# Antibody swaps against nitrogen regulatory protein P-II

Target, nitrogen regulatory protein P-II from Alphaproteobacteria: MSISATQRVRIEILVDAPLVRLVVATAKEAGVTGYTLVRALGGEGAGGAWREDRVTGAADTKMIFLSVTTTEVADQLVEAFTPLLDSHRLIVWRSMVEVIRSEKF

Starting antibody Fv: VH: EVKLEESGGGLVQPGGSMKLSCAASGFTIRFHEMDWVRQSPEKGLEWVAEIESDNGEIATNYAESVKGRFTISRDDSRSVVYLQMNNLKPEDTGIYYCTGVWFIYWGQGTTLTVSS VL: DIVLTQSPASLAVSLGQRATISCRASESVHLDLADMLNWFQQKAGQPPKFLIYAATLLHSGVPARFSGSGSGTDFSLIIHPVEEDDTAVYFCQQSLEVPYTFGGGTKLEIK

In silico complex, binder last:
Amino acid sequence: MSISATQRVRIEILVDAPLVRLVVATAKEAGVTGYTLVRALGGEGAGGAWREDRVTGAADTKMIFLSVTTTEVADQLVEAFTPLLDSHRLIVWRSMVEVIRSEKF
Amino acid sequence: EVKLEESGGGLVQPGGSMKLSCAASGFTIRFHEMDWVRQSPEKGLEWVAEIESDNGEIATNYAESVKGRFTISRDDSRSVVYLQMNNLKPEDTGIYYCTGVWFIYWGQGTTLTVSS
Amino acid sequence: DIVLTQSPASLAVSLGQRATISCRASESVHLDLADMLNWFQQKAGQPPKFLIYAATLLHSGVPARFSGSGSGTDFSLIIHPVEEDDTAVYFCQQSLEVPYTFGGGTKLEIK
Repeated sequence: MSISATQRVRIEILVDAPLVRLVVATAKEAGVTGYTLVRALGGEGAGGAWREDRVTGAADTKMIFLSVTTTEVADQLVEAFTPLLDSHRLIVWRSMVEVIRSEKF
Repeated sequence: EVKLEESGGGLVQPGGSMKLSCAASGFTIRFHEMDWVRQSPEKGLEWVAEIESDNGEIATNYAESVKGRFTISRDDSRSVVYLQMNNLKPEDTGIYYCTGVWFIYWGQGTTLTVSS
Repeated sequence: DIVLTQSPASLAVSLGQRATISCRASESVHLDLADMLNWFQQKAGQPPKFLIYAATLLHSGVPARFSGSGSGTDFSLIIHPVEEDDTAVYFCQQSLEVPYTFGGGTKLEIK
């Protein structure tokens, strides 16, 4: 007996911590109803290495905005973030996922 | 490329009315706060009004000096923001800017002169 | 209403030197993880141009010689080294609460 699963879109946005409120506000306007904020411990990209492991100001910390939502909302979310991508140094990606108990997503 | 372009300014007598338009391109305006900001030598930059969507409903706010006289509105399908201005006063004279996406993008401005 | 007071009202700086522009808010503009204070540049005959958001974060395309600092109620815009293209009026703006307010401006001139 198989468990029924529903396809959804997982959206992730890497953002500087001071900008997370803007990301949340924009996502809500696009129809996102639930999300999780994840603190990033550190990483490296084209702009060099960064780390969260020091006790410093919030500007050095990055967050990941995580939401699992419908394809329609995910498309609207990507559209809504278009004018912010370069100006706010956002990295946005999405993937297709199967969720169990889809009513929570 | 995001662009905002205002139109509709001009000379009007006190007590008159004028409607400004802001044509937006390069983004979908319904997702974002859109604002009017005016500038005069006497008062500098002064926020006038905002319009945004809040849970599917239009939400607006106004500076106290224009409340009851000005109405901000938008047409999402045409990508235009409007400012209807009634009972105009000399103090309303200035350059009116359309600005959007949390004040990141600005138009070139349109000049309103309220004078006898 | 949150009143923003800029100083000085005008500033003359030699090419290549440091310009510092101050903005003080009548009450804290801090919310959660950000100070809701922006900086704008306005050249003669042009609209304001966005420079810095959240007190310290440079907008895309803004040269690294611009920087913002401060928190709570006291903020600074720093330009180093100053170039001829920096002649403009600079405004701070709070975006924490309605009515959103602007500083009175600081005119920067190159000597």

The site spans two mostly helical stretches of the target, roughly Ala17 to Ala30 and Gln76 to His88. Numbering runs sequentially along each chain and follows no antibody scheme. Antibody residues are marked heavy-chain or light-chain. All structures and outcomes come from modeling, so each statement about binding is a prediction, not a measurement.

## The first CDR loops and heavy-chain CDR3

The first variant combines heavy-chain E33P with light-chain M36E, replacing two residues that have no stable contact with the target. Computed binding is tighter, and both swaps enter the parent sequence, the best design so far. Light-chain Glu36 forms a salt bridge with target Arg21, while heavy-chain Pro33 makes no lasting contact. The charge pair is a plausible cause, but neither swap is tested alone.

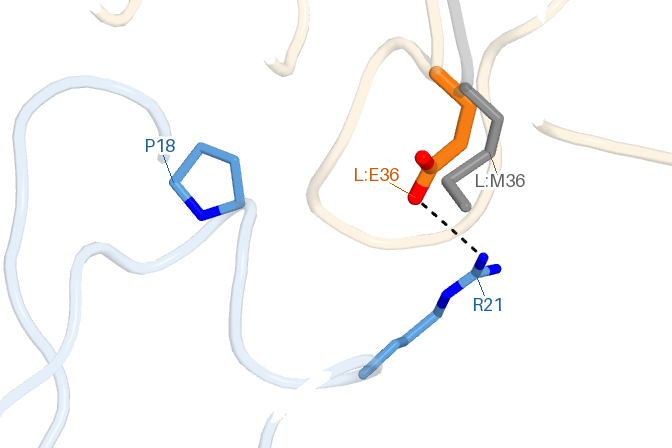
Light-chain M36E, with the old side chain in gray, the new one in orange and target Pro18 and Arg21 in blue. Only one of the repeated predictions is pictured each time, with dashes for its possible hydrogen bonds; the description keeps to bonds found in a majority of the models.

Heavy-chain Y105M replaces a tyrosine that rests against target Pro83 and hydrogen-bonds to its backbone. Incorporating it is predicted to reduce affinity, so the tyrosine stays. Methionine only grazes Pro83 and has no hydroxyl to donate the bond, which probably explains the loss.

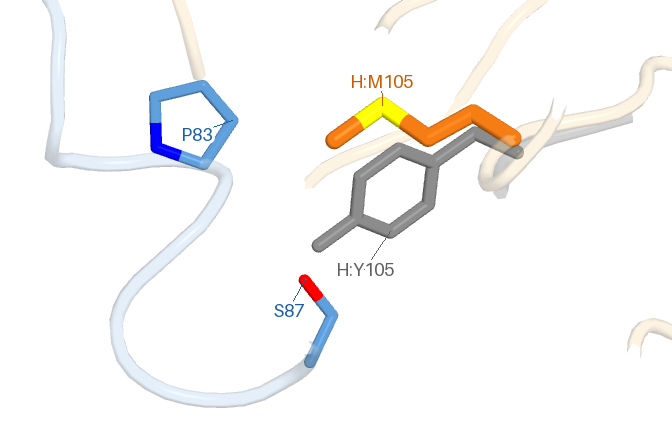
Heavy-chain Y105M with target Pro83 and Ser87.

Heavy-chain F31G and D54Y come together. The phenylalanine lies across target Glu29, Ala30, Glu79 and Ala80, while the aspartate hardly reaches Glu29. The modeled effect is strongly unfavorable for binding, and the pair is dropped. No reliable pose emerges, so new contacts cannot be described. Losing a ring that spans both helices could be costly, though this variant cannot separate the swaps.

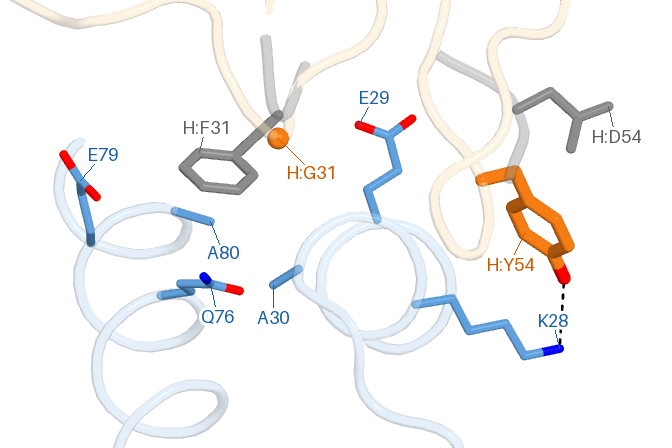
Heavy-chain F31G and D54Y with target residues including Glu29, Ala30, Glu79 and Ala80.

## In and around light-chain CDR1 and CDR2

Light-chain L31W and H59L change a leucine lying against target Arg21 and a histidine against target Ser87. Computed binding is essentially unaltered, and the parent sequence stands. Each new side chain keeps its predecessor's partner, which suggests that the added bulk and hydrophobicity find little more to grip.

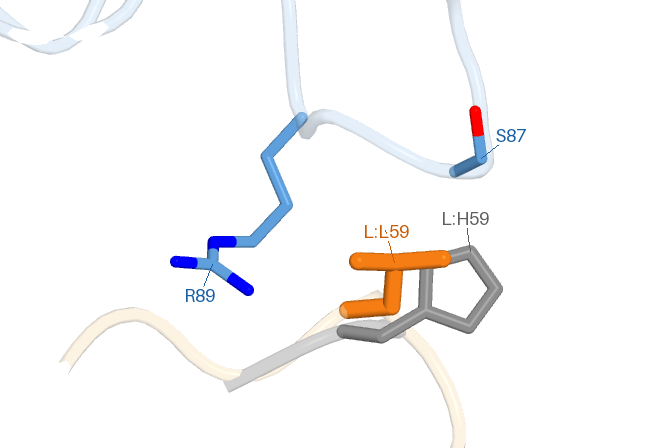
Light-chain H59L with target Ser87 and Arg89.

Light-chain Y53Q alters a framework tyrosine in contact with target Leu19. The swap is expected to boost affinity and joins the parent sequence. Glutamine still meets Leu19, and no new contact appears. A smaller polar side chain may fit this spot more comfortably, but the contacts do not explain the gain.

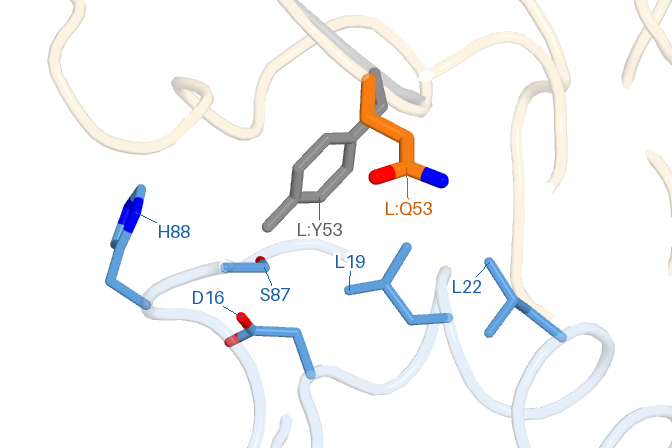
Light-chain Y53Q with target Asp16, Leu19, Leu22, Ser87 and His88.

Light-chain L33V and L57Q replace two leucines, the first touching target Ala17 and the second target Asp16, Pro18 and Leu19. The predicted effect is unfavorable, and neither is kept. Valine retains Ala17. Glutamine retains Pro18 and Leu19 and hydrogen-bonds to the backbone of target Ala59, but loses Asp16. Light-chain Ser60 also loses its bond to the backbone of target Asp86. Reduced nonpolar packing at either swapped position may outweigh the new bond.

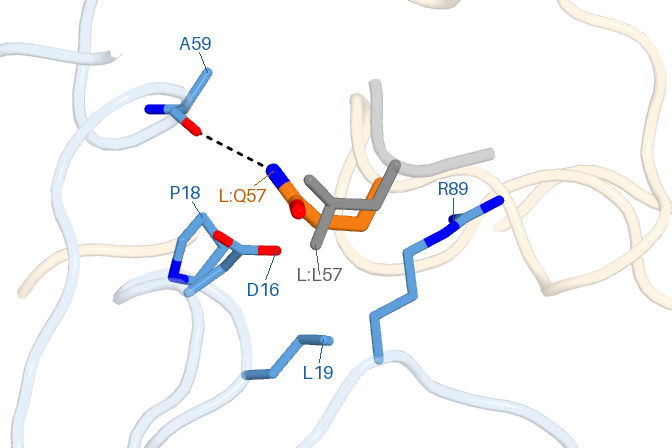
Light-chain L57Q with target Asp16, Pro18, Leu19, Ala59 and Arg89.

Light-chain H59D changes a histidine that, in the current parent sequence, only skims target Arg89. Binding is computed to stay about the same, so the histidine remains. Aspartate just brushes target Ser87, and the position seems too peripheral for its charge to matter.

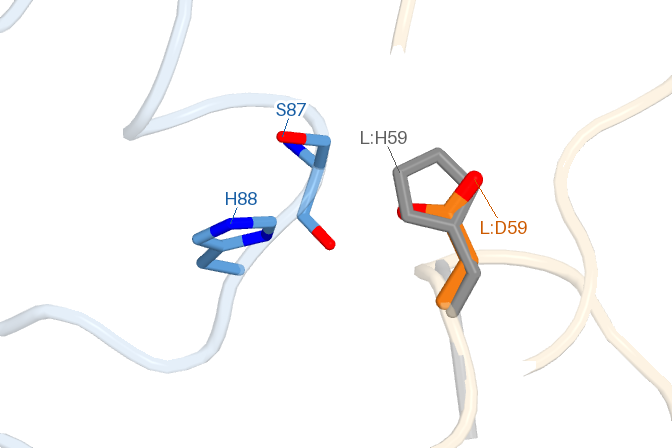
Light-chain H59D with target Ser87 and His88.

## Facing the target helix from Pro18 to Glu29

Heavy-chain S53D replaces a CDR2 serine in marginal contact with target Glu29. Incorporating it is not expected to alter affinity appreciably, and it is left out. The aspartate brings a negative charge near that of Glu29 without an evident penalty, perhaps because water screens the pair.

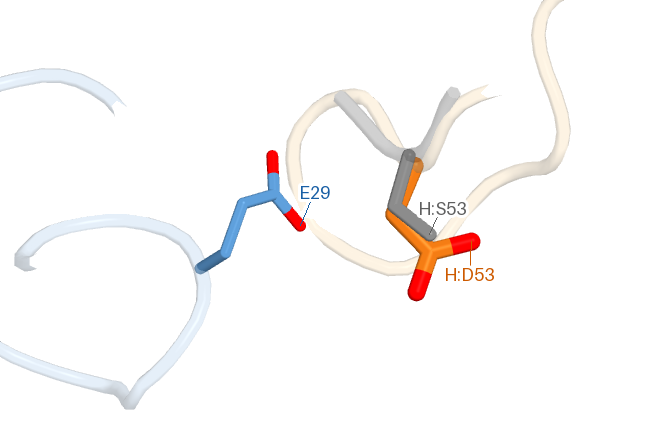
Heavy-chain S53D with target Glu29.

Light-chain S95R changes a CDR3 serine that scarcely meets target Arg21. The modeled effect is favorable for binding, and the swap is carried forward. The new arginine sits close to Arg21, where like charges would ordinarily repel, so the target contacts leave this gain unexplained.

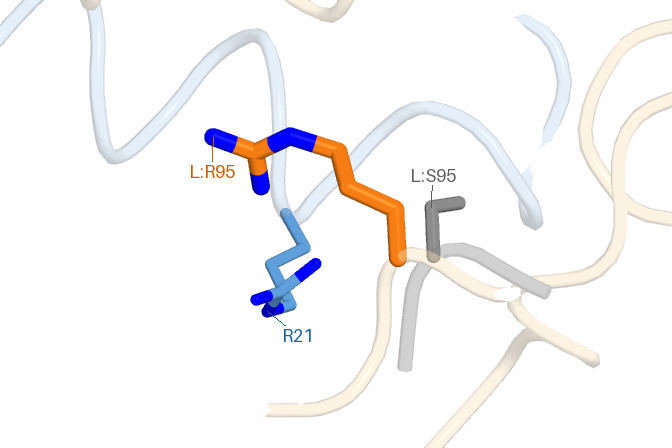
Light-chain S95R with target Arg21.

The next variant pairs light-chain Q53Y with L57I. The glutamine touches target Leu19, and the leucine covers target Asp16, Pro18 and Leu19. Computed binding is weaker, so the parent sequence is retained. The restored tyrosine meets Leu19 and target His88, and isoleucine keeps the leucine's partners. Elsewhere, heavy-chain Trp102 loses target Arg21 and light-chain Leu33 loses target Val20. The result fits the earlier preference for glutamine, although isoleucine's different branching may contribute.

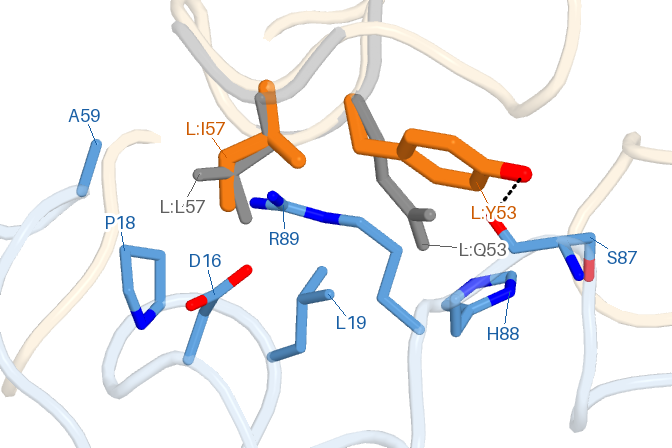
Light-chain Q53Y and L57I with target residues including Asp16, Pro18, Leu19 and His88.

Heavy-chain D54Y now appears alone, replacing the aspartate at the fringe of target Glu29. It is predicted to leave affinity much as it is and is not adopted. Tyrosine makes similarly faint contact. Although the parent sequence has changed since, this points to F31G as the likely source of the large loss when the two were paired.

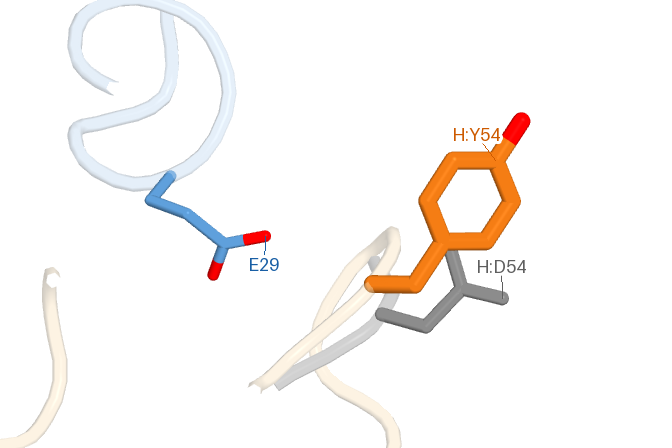
Heavy-chain D54Y with target Glu29.

Heavy-chain S53G removes the serine side chain that grazes target Glu29. The modeled effect is neutral, and the serine stays. Glycine remains just within reach of Glu29, and heavy-chain Asn55 now leans on that residue. As the aspartate variant also suggests, the serine probably contributes little.

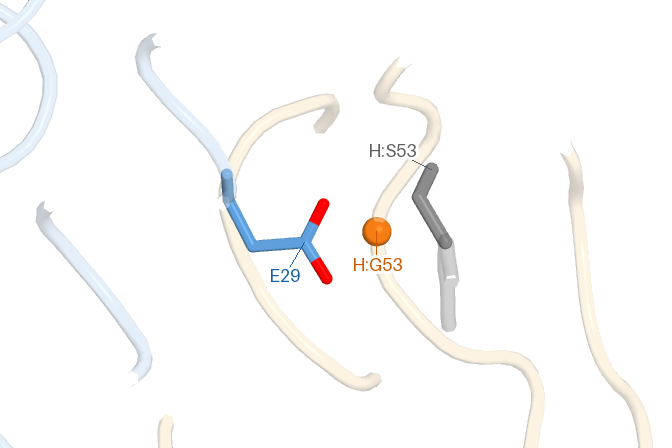
Heavy-chain S53G with target Glu29.

## Heavy-chain CDR3 and the second CDR loops

Heavy-chain Y105S returns to the tyrosine that lies on target Pro83 and bonds to its backbone. Computed binding is weaker, and the swap is discarded. Serine holds no steady contact with the target. It has a hydroxyl but is presumably too short to use it here, so this result and the methionine one suggest that the position needs both reach and a hydrogen-bond donor.

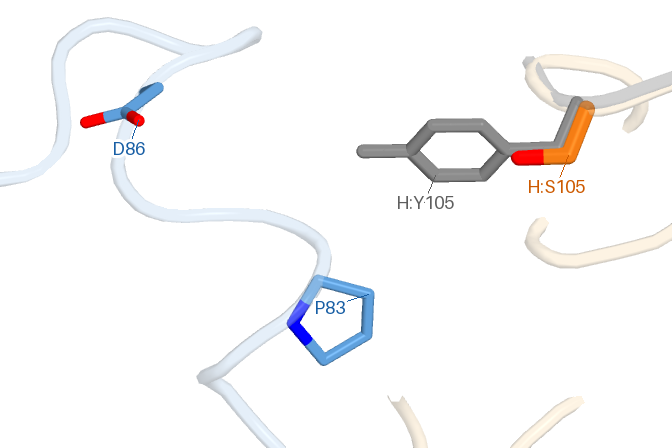
Heavy-chain Y105S with target Pro83 and Asp86.

Heavy-chain S53R and light-chain A54L enlarge residues that only brush target Glu29 and Pro18, respectively. Together they are expected to reduce affinity, and neither is kept. The arginine forms no salt bridge with Glu29. The leucine presses against target Pro18 and Leu19, while heavy-chain Trp102 loses target Arg21. Crowding by the leucine could shift the interface, but neither swap is isolated.

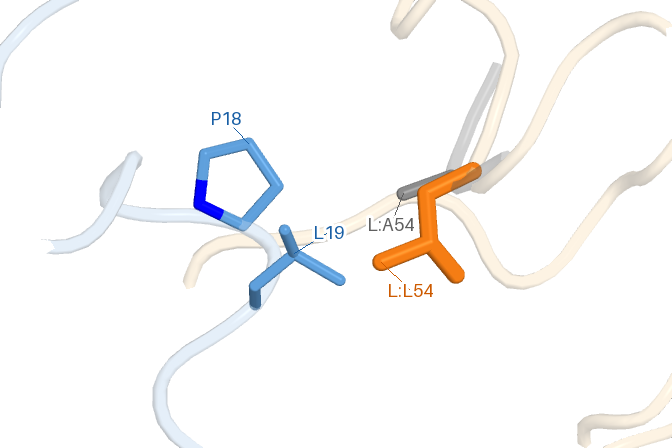
Light-chain A54L with target Pro18 and Leu19.

Heavy-chain S53D and W102G change the serine near target Glu29 and a tryptophan seated against target Arg21 and Leu22. The predicted effect is unfavorable, so the parent sequence stands. The aspartate again puts a like charge near Glu29, and glycine has no stable target contact. Because S53D alone is neutral in an earlier parent sequence, losing the tryptophan's broad ring is the likelier cause.

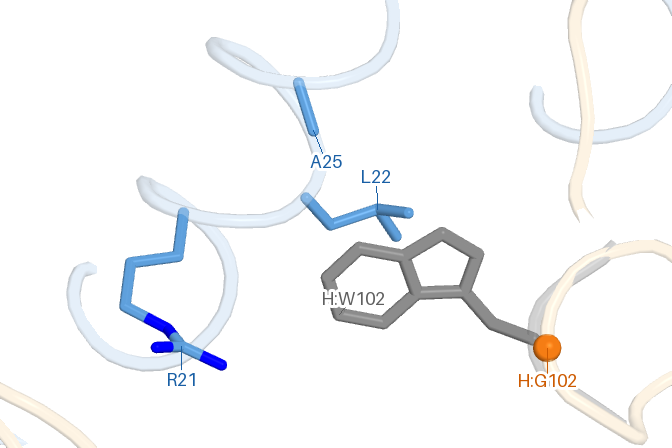
Heavy-chain W102G with target Arg21, Leu22 and Ala25.

## The whole interface

The best design carries heavy-chain E33P and light-chain M36E, Y53Q and S95R. Its predicted binding is far better than that of the starting antibody, and its interface is modeled with confidence.

Final sequence: VH: EVKLEESGGGLVQPGGSMKLSCAASGFTIRFHPMDWVRQSPEKGLEWVAEIESDNGEIATNYAESVKGRFTISRDDSRSVVYLQMNNLKPEDTGIYYCTGVWFIYWGQGTTLTVSS VL: DIVLTQSPASLAVSLGQRATISCRASESVHLDLADELNWFQQKAGQPPKFLIQAATLLHSGVPARFSGSGSGTDFSLIIHPVEEDDTAVYFCQQRLEVPYTFGGGTKLEIK

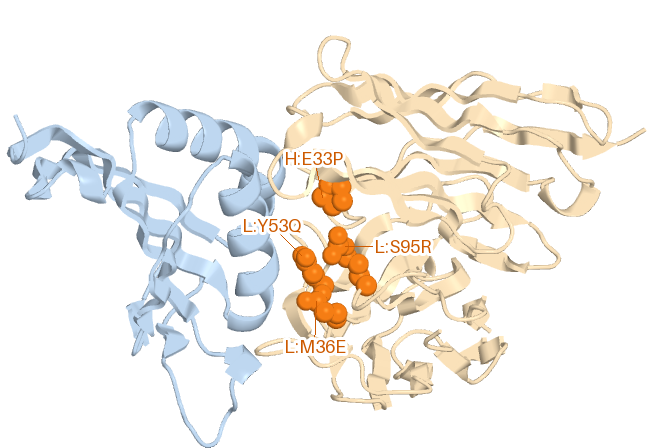
The final complex, with the target in pale blue, the antibody in pale orange and side chains that differ from the start as orange spheres.

The predictions favor aromatic side chains at three heavy-chain positions: Phe31 across both target helices, Trp102 against target Arg21 and Leu22, and Tyr105 on target Pro83 with a bond to its backbone. Every variant that removes one of these rings is predicted to bind more weakly.

On the light chain, they favor Gln53 over tyrosine beside target Leu19 and, for unclear reasons, Arg95 over serine. Light-chain Glu36 offers an acidic partner for target Arg21, though it shares credit with heavy-chain Pro33. Paired swaps argue more tentatively for keeping light-chain Leu33 and Leu57 on the nonpolar target patch from Ala17 to Val20, and for avoiding bulk at light-chain Ala54. The swaps tried at heavy-chain positions 53 and 54 and light-chain positions 31 and 59 bring no predicted gain.